# Shaping a minibinder against a GIY-YIG nuclease

The target is a GIY-YIG nuclease family protein from a Saprospiraceae bacterium, or possibly one domain of it.

Target sequence: MMYYTYILHSTKQNRYYICYTNDIERRINEHNKKRVGYTKIADDWILVYKSEHEEKRSAMQEERKI

Starting minibinder, 79 residues: DMERRIRRFARAVKEALPGKIAEIVLRPHIDPDGDVNVAVTIRLRNGRTLIIMVPIPFLRSIRKFIRLIRIAVNTRLNQ

A model of the two together, with the target as the first chain:
């Protein structure tokens, strides 16, 4: 299963947030509705980076440690 | 241990972005849901700052970590 690593930015909080998901649109909507994790502190998260194709989260976490 | 890993990652970021970083601090952070992250605070040599919240699993790969931090820094520098 493929997933994306992405970076969000909130101008209100002046913060970048790194996350991963297999459904970027739903996940961004959840962030801006203040329903998930750290991003609950703002409602203006904008996507500034998305990776193209990534392995599953667990595989990515163990990805090449060199 | 986490403290040693934090120091290694901070040094690696400064080396990967020569001339751009005045100061970098990594500090554990617990989000409102209780999940543990790392807050990466960077002061750039041009006087601007950024704070990057990184989930703990991304600290398992220094190469992946550096890539994502570089993207955030370059985004800030190009605003």
């Amino acid at each position: 299963m493929m997933y994306y690593t992405y970076i969000l930015h909130s101008t209100k909080q002046n913060r970048y947030y790194i996350c991963y998901t297999n459904d970027i649109e739903r996940r961004i909507n959840e962030h801006n509705k203040k329903r998930v994790g750290y991003t609950k502190i703002a409602d203006d998260w904008i996507l500034v980076y998305k990776s193209e194709h990534e392995e599953k989260r667990s595989a990515m976490q163990e990805e090449r440690k060199i | 241990d986490m403290e040693r890993r934090i120091r290694r990652f901070a040094r690696a970021v400064k080396e990967a972005l020569p001339g751009k970083i005045a100061e970098i601090v990594l500090r554990p952070h617990i989000d409102p849901d209780g999940d543990v992250n790392v807050a990466v605070t960077i002061r750039l040599r041009n006087g601007r700052t950024l704070i990057i919240m990184v989930p703990i699993p991304f600290l398992r790969s220094i190469r992946k970590f550096i890539r994502l931090i570089r993207i955030a820094v370059n985004t800030r520098l190009n605003q």

In the starting model, the binder's third strand pairs with the target strand carrying Tyr16 and Ile18. The binder's second and third helices cover neighbouring target side chains, including Thr5, Ile7 and Tyr49, while its first strand and the following loop reach target Gly37 and Tyr38.

All structures and outcomes here are computed predictions, not measurements. Each variant makes substitutions in the best binder so far, called the template.

1. What do Phe58→His, Arg60→Ser and Lys64→Leu do? Phe58 rests against target Thr5, Ile18, Tyr20 and Met60, while Arg60 and Lys64 form salt bridges to target Glu62 and Glu54. Result: the predicted effect is negative. Both bridges disappear, and His58 meets only target Cys19 and Tyr20. The combined losses may be responsible.

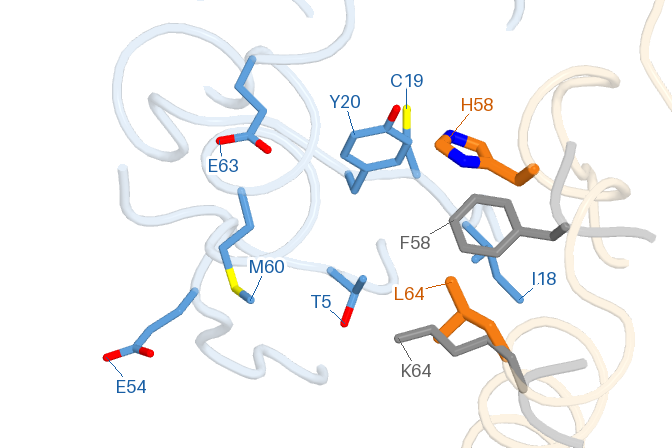
Lys64→Leu and Phe58→His near target Thr5, Ile18 and Tyr20, with old side chains gray, new ones orange and target residues blue. Here and below, any dashes link polar atoms that lie close in one sampled model; the description keeps to bonds found in a majority of the models.

2. How does the binder respond to Pro32→Ala, Asp33→Glu, Met53→Glu and Ile62→Met? Pro32 and Asp33 contact target Lys40, Met53 lies against target Tyr17 and Tyr38, and Ile62 has no steady partner. Result: predicted binding is about the same, and the template stays. Glu53 keeps the strand pairing and adds a salt bridge to target Arg15, perhaps offsetting the lost Lys40 contacts.

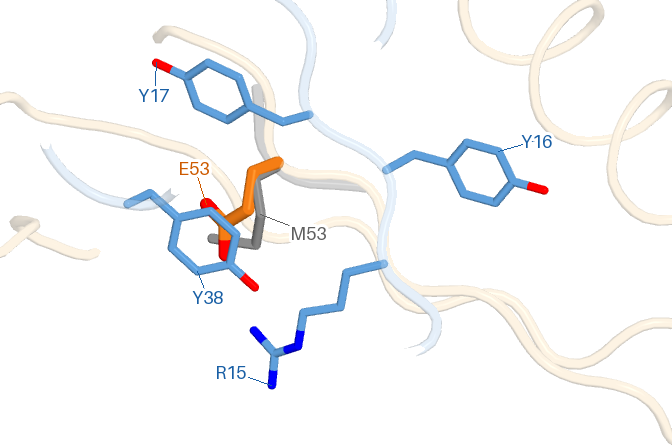
Met53→Glu beside target Arg15, Tyr17 and Tyr38.

3. What about Ile51→Met, Phe58→Ile and Arg63→Phe? Ile51 lies against target Arg15, Phe58 covers the patch around target Ile18, and Arg63 touches target Ile66. Result: the variant comes out level in the prediction and is not kept. Met51 preserves the backbone bond to target Tyr16, Ile58 only grazes Ile18, and Phe63 finds no lasting contact. The contacts do not explain why these losses cost so little.

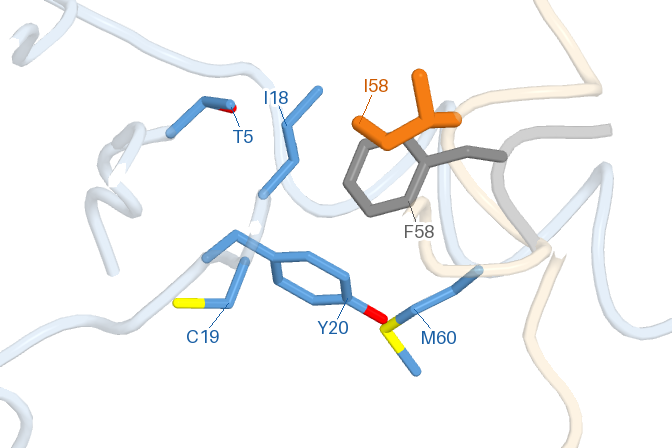
Phe58→Ile near target Thr5, Ile18 and Tyr20.

4. What follows from Asp33→Gln, Pro57→Ala, Ile71→Phe and Ala72→Gly? On the target, Asp33 contacts Gly37 and Lys40, Pro57 brushes Tyr20, Ile71 meets Ile7 and Tyr49, and Ala72 touches Tyr16. Result: this is a far poorer predicted binder. It cannot be placed reliably, so its contacts are unknown. A bulky ring beside a flexible glycine may disturb the binder's third helix.

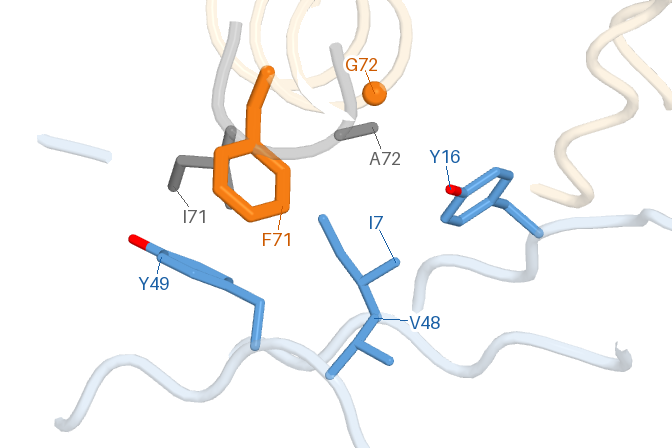
Ile71→Phe and Ala72→Gly with target Ile7, Tyr16 and Tyr49.

5. How do Ser61→Tyr and Lys64→Glu fare? Ser61 skims target Glu63, while Lys64 hydrogen-bonds to target Thr5 and pairs with target Glu54. Result: the variant is predicted to bind more weakly. Glu64 keeps the hydrogen bond but loses the salt bridge. The binder shifts, drawing its Pro55 and Phe58 off target Ile18, which may outweigh new hydrogen bonds from its Arg67.

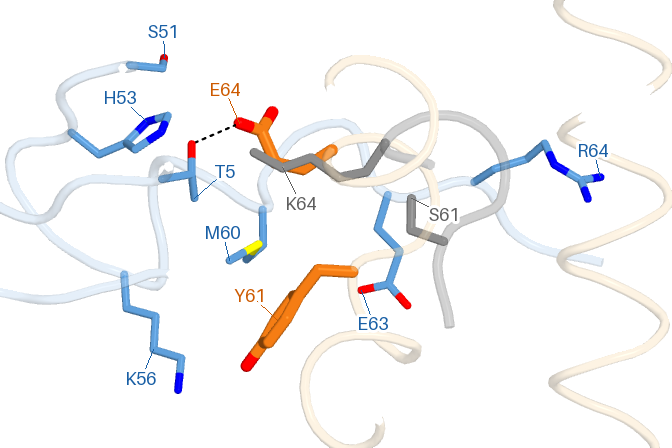
Lys64→Glu and Ser61→Tyr near target Thr5, Lys56 and Met60.

6. What happens with Leu50→Met, Phe58→Tyr and Arg76→Glu? Leu50 leans on target Tyr16, Phe58 sits over target Thr5 and Ile18, and Arg76 only grazes target Asn14 and Tyr16. Result: the set is expected to enhance affinity and becomes the template. Met50 stays against Tyr16, and Glu76 now hydrogen-bonds to it. Tyr58 gains a hydrogen bond to Thr5 as binder Lys64 loses its own. The added polar contacts at Tyr16 plausibly help, though no substitution is tested alone.

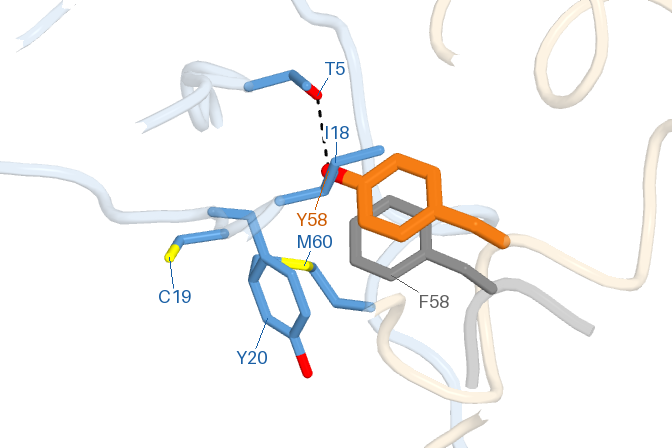
Phe58→Tyr beside target Thr5, Ile18 and Tyr20.

7. Where do Met2→Val, Tyr58→Phe, Lys64→Val and Leu68→Ile lead? Met2 has no steady target contact, Tyr58 bonds to target Thr5, Lys64 brushes it, and Leu68 nestles among target Thr5, Ile18 and Tyr49. Result: the variant comes out behind in the prediction. Phe58 lacks the hydrogen bond, Ile68 reaches only Ile18, and a shift takes binder Ala72 and Thr75 off target Tyr16. Valine and isoleucine branch close to the backbone and may suit this helix poorly.

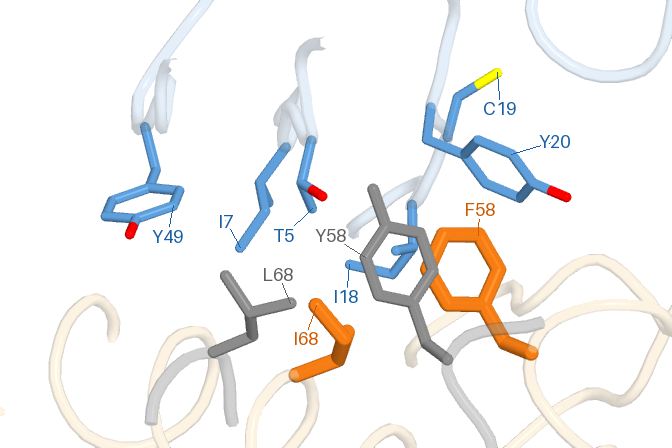
Tyr58→Phe and Leu68→Ile with target Thr5, Ile18 and Tyr49.

8. What is the effect of Pro55→Lys, Pro57→Tyr and Glu76→Leu? Pro55 touches target Ile18 and Tyr20, Pro57 skims that same tyrosine, and Glu76 bonds to target Tyr16. Result: the predicted effect is strongly negative, and no dependable arrangement of the complex emerges. Leucine's side chain cannot hydrogen-bond, which may contribute, as may the two larger residues replacing the prolines.

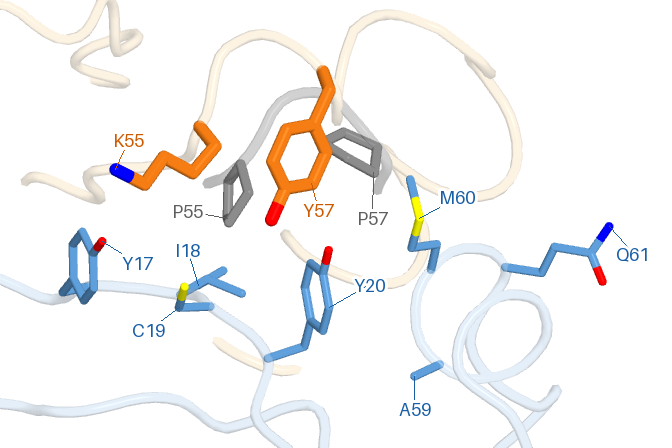
Pro57→Tyr and Pro55→Lys near target Ile18, Tyr20 and Met60.

9. What comes of Arg5→Gln and Leu68→Ala? Arg5 has no stable target partner, whereas Leu68 spans target Thr5, Ile18 and Tyr49. Result: the pair is expected to reduce affinity. Ala68 touches only Ile18, and the binder shifts, losing a hydrogen bond from its Glu76 to target Tyr16. Alanine is probably too small to fill leucine's space.

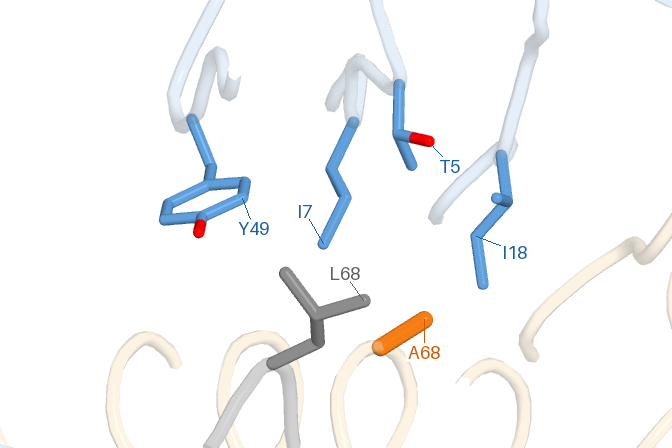
Leu68→Ala among target Thr5, Ile7, Ile18 and Tyr49.

10. How do Pro55→His, Tyr58→Phe, Arg67→Glu and Thr75→His compare with the template? Pro55 and Tyr58 both meet target Ile18 and Tyr20, Arg67 has no steady partner, and Thr75 touches target Tyr16 and Val48. Result: this is a better predicted binder, and all four substitutions carry forward. His55 adds a backbone hydrogen bond to Ile18, plausibly because it has the amide hydrogen that proline lacks. His75 reaches target His9 and bonds to Tyr16, Phe58 adds target Cys19 and Met60 but loses the Thr5 bond, and Glu67 grazes target Tyr49. Both histidines may contribute.

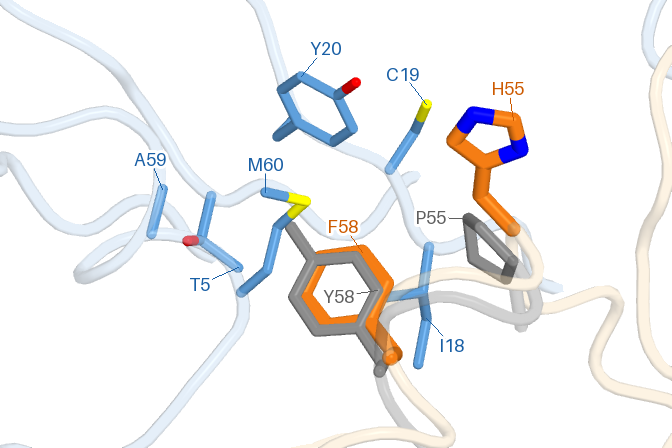
Tyr58→Phe and Pro55→His beside target Ile18, Cys19 and Tyr20.

11. What do Asn37→His and Ile51→His change? Asn37 lightly touches target Tyr17, and Ile51 lies along target Arg15. Result: predicted binding is weaker. His51 keeps isoleucine's contacts and His37 bonds to Tyr17, but binder Asp31 and Asp33 lose their hydrogen bonds to the target backbone at Tyr38 and Gly37. That exchange appears unfavorable.

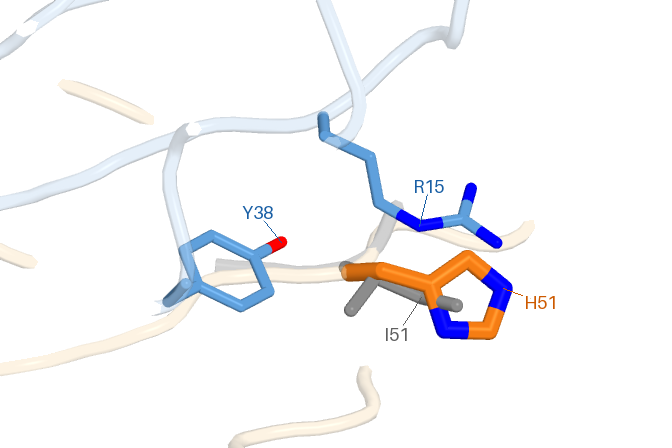
Ile51→His with target Arg15 and Tyr38.

12. What about Asp33→Gln, Met50→Ile, Ile51→Tyr and His75→Gln? On the target, Asp33 bonds to Gly37, Met50 meets Tyr16, Ile51 meets Arg15, and His75 contacts His9, Tyr16 and Val48. Result: the variant falls behind in the prediction. Ile50 and Tyr51 retain their partners, but Gln33 loses its hydrogen bond, and Gln75 gives up both His9 and the bond to Tyr16. Those losses are a plausible cause.

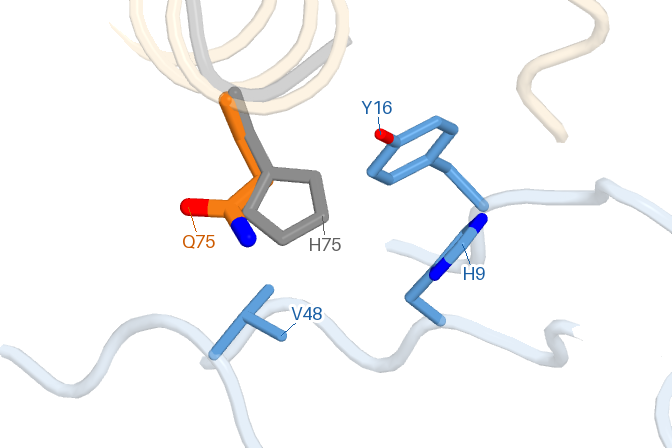
His75→Gln near target His9, Tyr16 and Val48.

13. How does the template take Pro57→Val and Lys64→Phe? Both old residues now lie against target Met60, and Lys64 also meets target Gln61. Result: the variant is predicted to bind more tightly and becomes the template. Val57 settles against target Tyr20, and Phe64 against target Thr5 and His53. Covering more of the target's sheet with nonpolar side chains may explain the gain, which belongs to the pair.

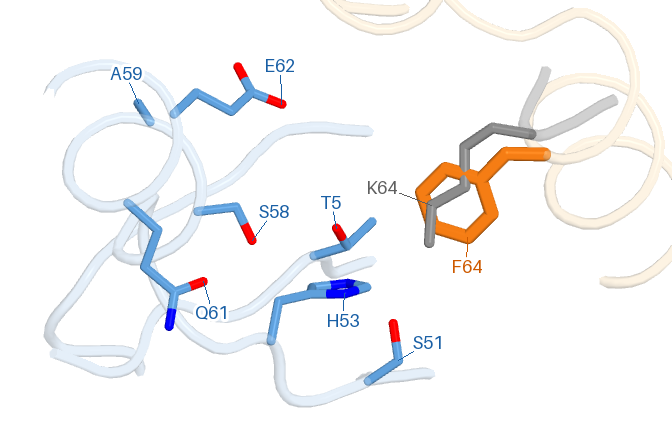
Lys64→Phe near target Thr5, His53 and Gln61.

14. What do Asn37→His and Ile51→His do on this template? As before, Asn37 brushes target Tyr17 and Ile51 rests on target Arg15. Result: the predicted effect is neutral, and the pair is not kept. His37 again bonds to Tyr17, and contacts with target Gly37 again disappear. This time binder Asp31 keeps its bond to target Tyr38, which may explain the difference from variant 11.

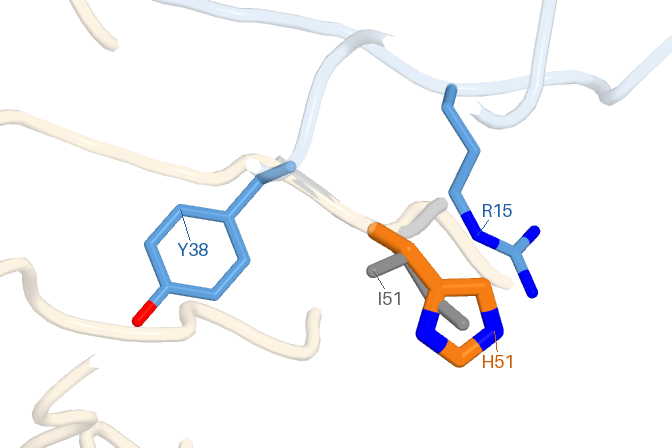
Ile51→His beside target Arg15 and Tyr38.

15. What happens with Met50→Ile, Ile52→Val, Arg60→Met and Leu68→Phe? Met50 and Ile52 touch target Tyr16, Ile52 and Leu68 touch target Ile18, and Arg60 now has no steady partner. Result: this is a poorer predicted binder. Phe68 adds target Tyr6 and Ile7, and the new methionine meets target Met60, but binder Phe58 leaves target Tyr20. Extra contacts need not mean a better fit, and the larger ring may crowd its neighbours.

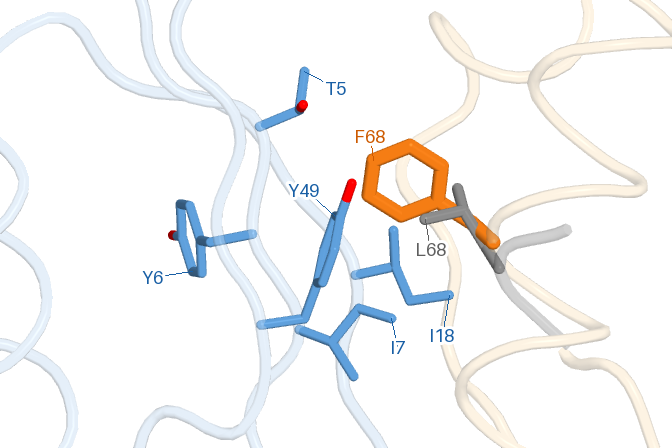
Leu68→Phe among target Thr5, Tyr6, Ile7, Ile18 and Tyr49.

16. How do Ile51→Thr, Ala72→Leu and Glu76→Lys fare? Ile51 contacts target Arg15, while Ala72 and Glu76 both engage target Tyr16. Result: they are expected to reduce affinity sharply. Thr51 keeps its contacts, but Lys76 leaves Tyr16 for target Asn14. Leu72 reaches target Ile7 and Ile18, while binder Ile71 loses Ile7 and binder His75 loses target His9. Crowding and lost hydrogen bonds probably combine.

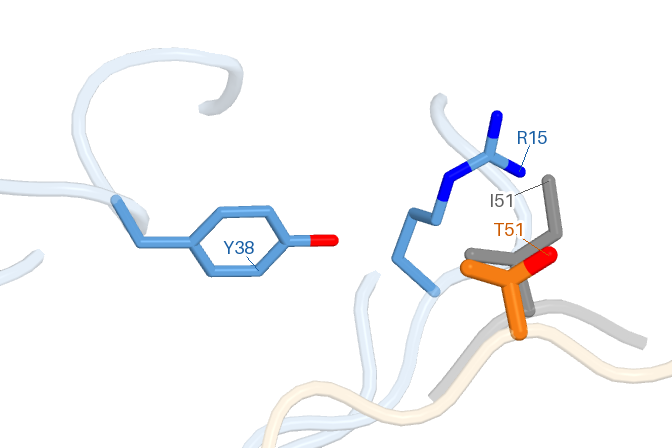
Ile51→Thr with target Arg15 and Tyr38.

17. What is the effect of Ile51→Lys and Met53→Phe? Ile51 sits beside target Arg15, and Met53 against target Tyr17 and Tyr38. Result: the predicted effect is negative. Strand pairing survives, but Phe53 loses Tyr17, and Lys51 puts a positive charge next to the arginine. Either a poorer fit or repulsion could be responsible.

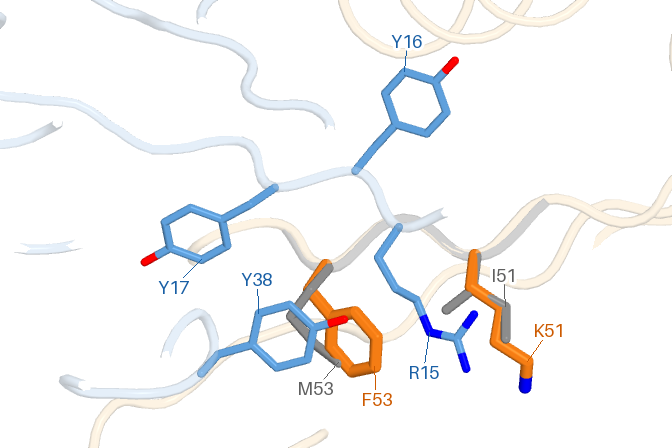
Met53→Phe and Ile51→Lys near target Arg15, Tyr17 and Tyr38.

18. Where do Met53→Arg, Val54→Ala, Ala72→Arg and Glu76→Pro lead? Met53 pairs with the target strand, Val54 touches target Ile18, and Ala72 and Glu76 contact target Tyr16. Result: the variant comes out far behind in the prediction. Arg53 and Ala54 keep their partners, but Arg72 and Pro76 both lose Tyr16, and the binder shifts. A long arginine and a helix-breaking proline likely unsettle the third helix.

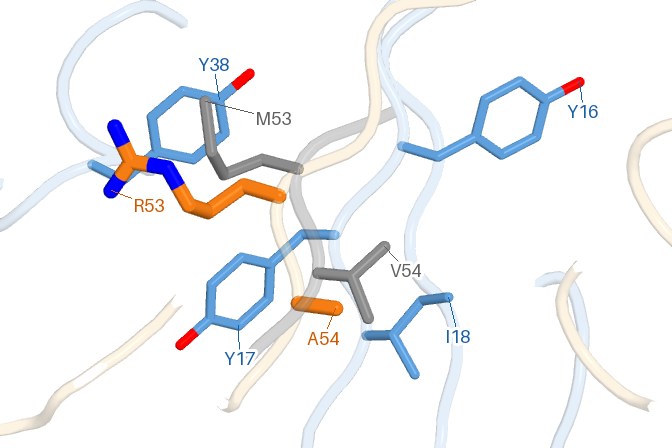
Met53→Arg and Val54→Ala beside target Tyr17, Ile18 and Tyr38.

19. What follows from Val54→Ile, Phe64→Thr and Leu68→Ser? On the target, Val54 touches Ile18, Phe64 covers Thr5 and His53, and Leu68 spans Thr5, Ile18 and Tyr49. Result: the variant is predicted to bind more weakly. Ile54 stays on Ile18, Thr64 has no lasting contact, and Ser68 keeps only Ile18. The small polar side chains probably leave this surface poorly covered.

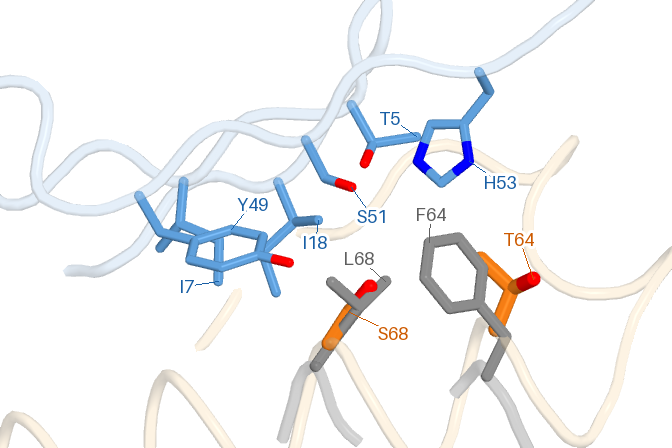
Leu68→Ser and Phe64→Thr with target Thr5, Ile18, Tyr49 and His53.

The best design is variant 13, a far better predicted binder than the start, with a confidently modelled interface. It carries Leu50→Met, Pro55→His, Pro57→Val, Lys64→Phe, Arg67→Glu, Thr75→His and Arg76→Glu, with position 58 back to phenylalanine.

Final sequence: DMERRIRRFARAVKEALPGKIAEIVLRPHIDPDGDVNVAVTIRLRNGRTMIIMVHIVFLRSIRFFIELIRIAVNHELNQ

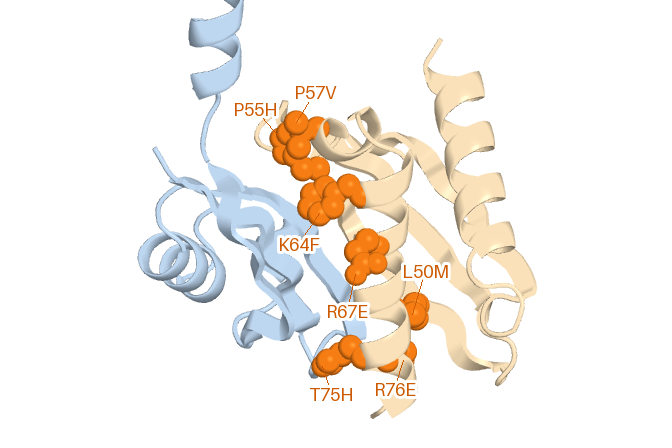
The final complex, with the target pale blue, the binder pale orange and side chains that differ from the start as orange spheres.

What does this target want from a binder? Because substitutions come in groups, preferences at single positions are inferences. The predictions favor a binder strand whose backbone pairs with target Tyr16 and Ile18 through positions 51, 53 and 55, with histidine rather than proline at 55. Binder Asp31 and Asp33 add hydrogen bonds to the target backbone at Tyr38 and Gly37.

Over the target's sheet, the predictions favor nonpolar binder side chains of matching size: valine at 57, aromatic rings at 58 and 64, leucine at 68 and isoleucine at 71. Every variant replacing Leu68 falls behind, whether the newcomer is smaller, larger or differently branched. Around target Tyr16, they favor the binder's small Ala72 alongside the hydrogen-bonding His75 and Glu76.

The main thing to avoid is disturbing that end of the third helix, since every large predicted loss includes a replacement of binder Ala72 or Glu76. Small polar residues at binder positions 64 and 68 also look unfavorable, as do new contacts that come with a shift of the whole binder.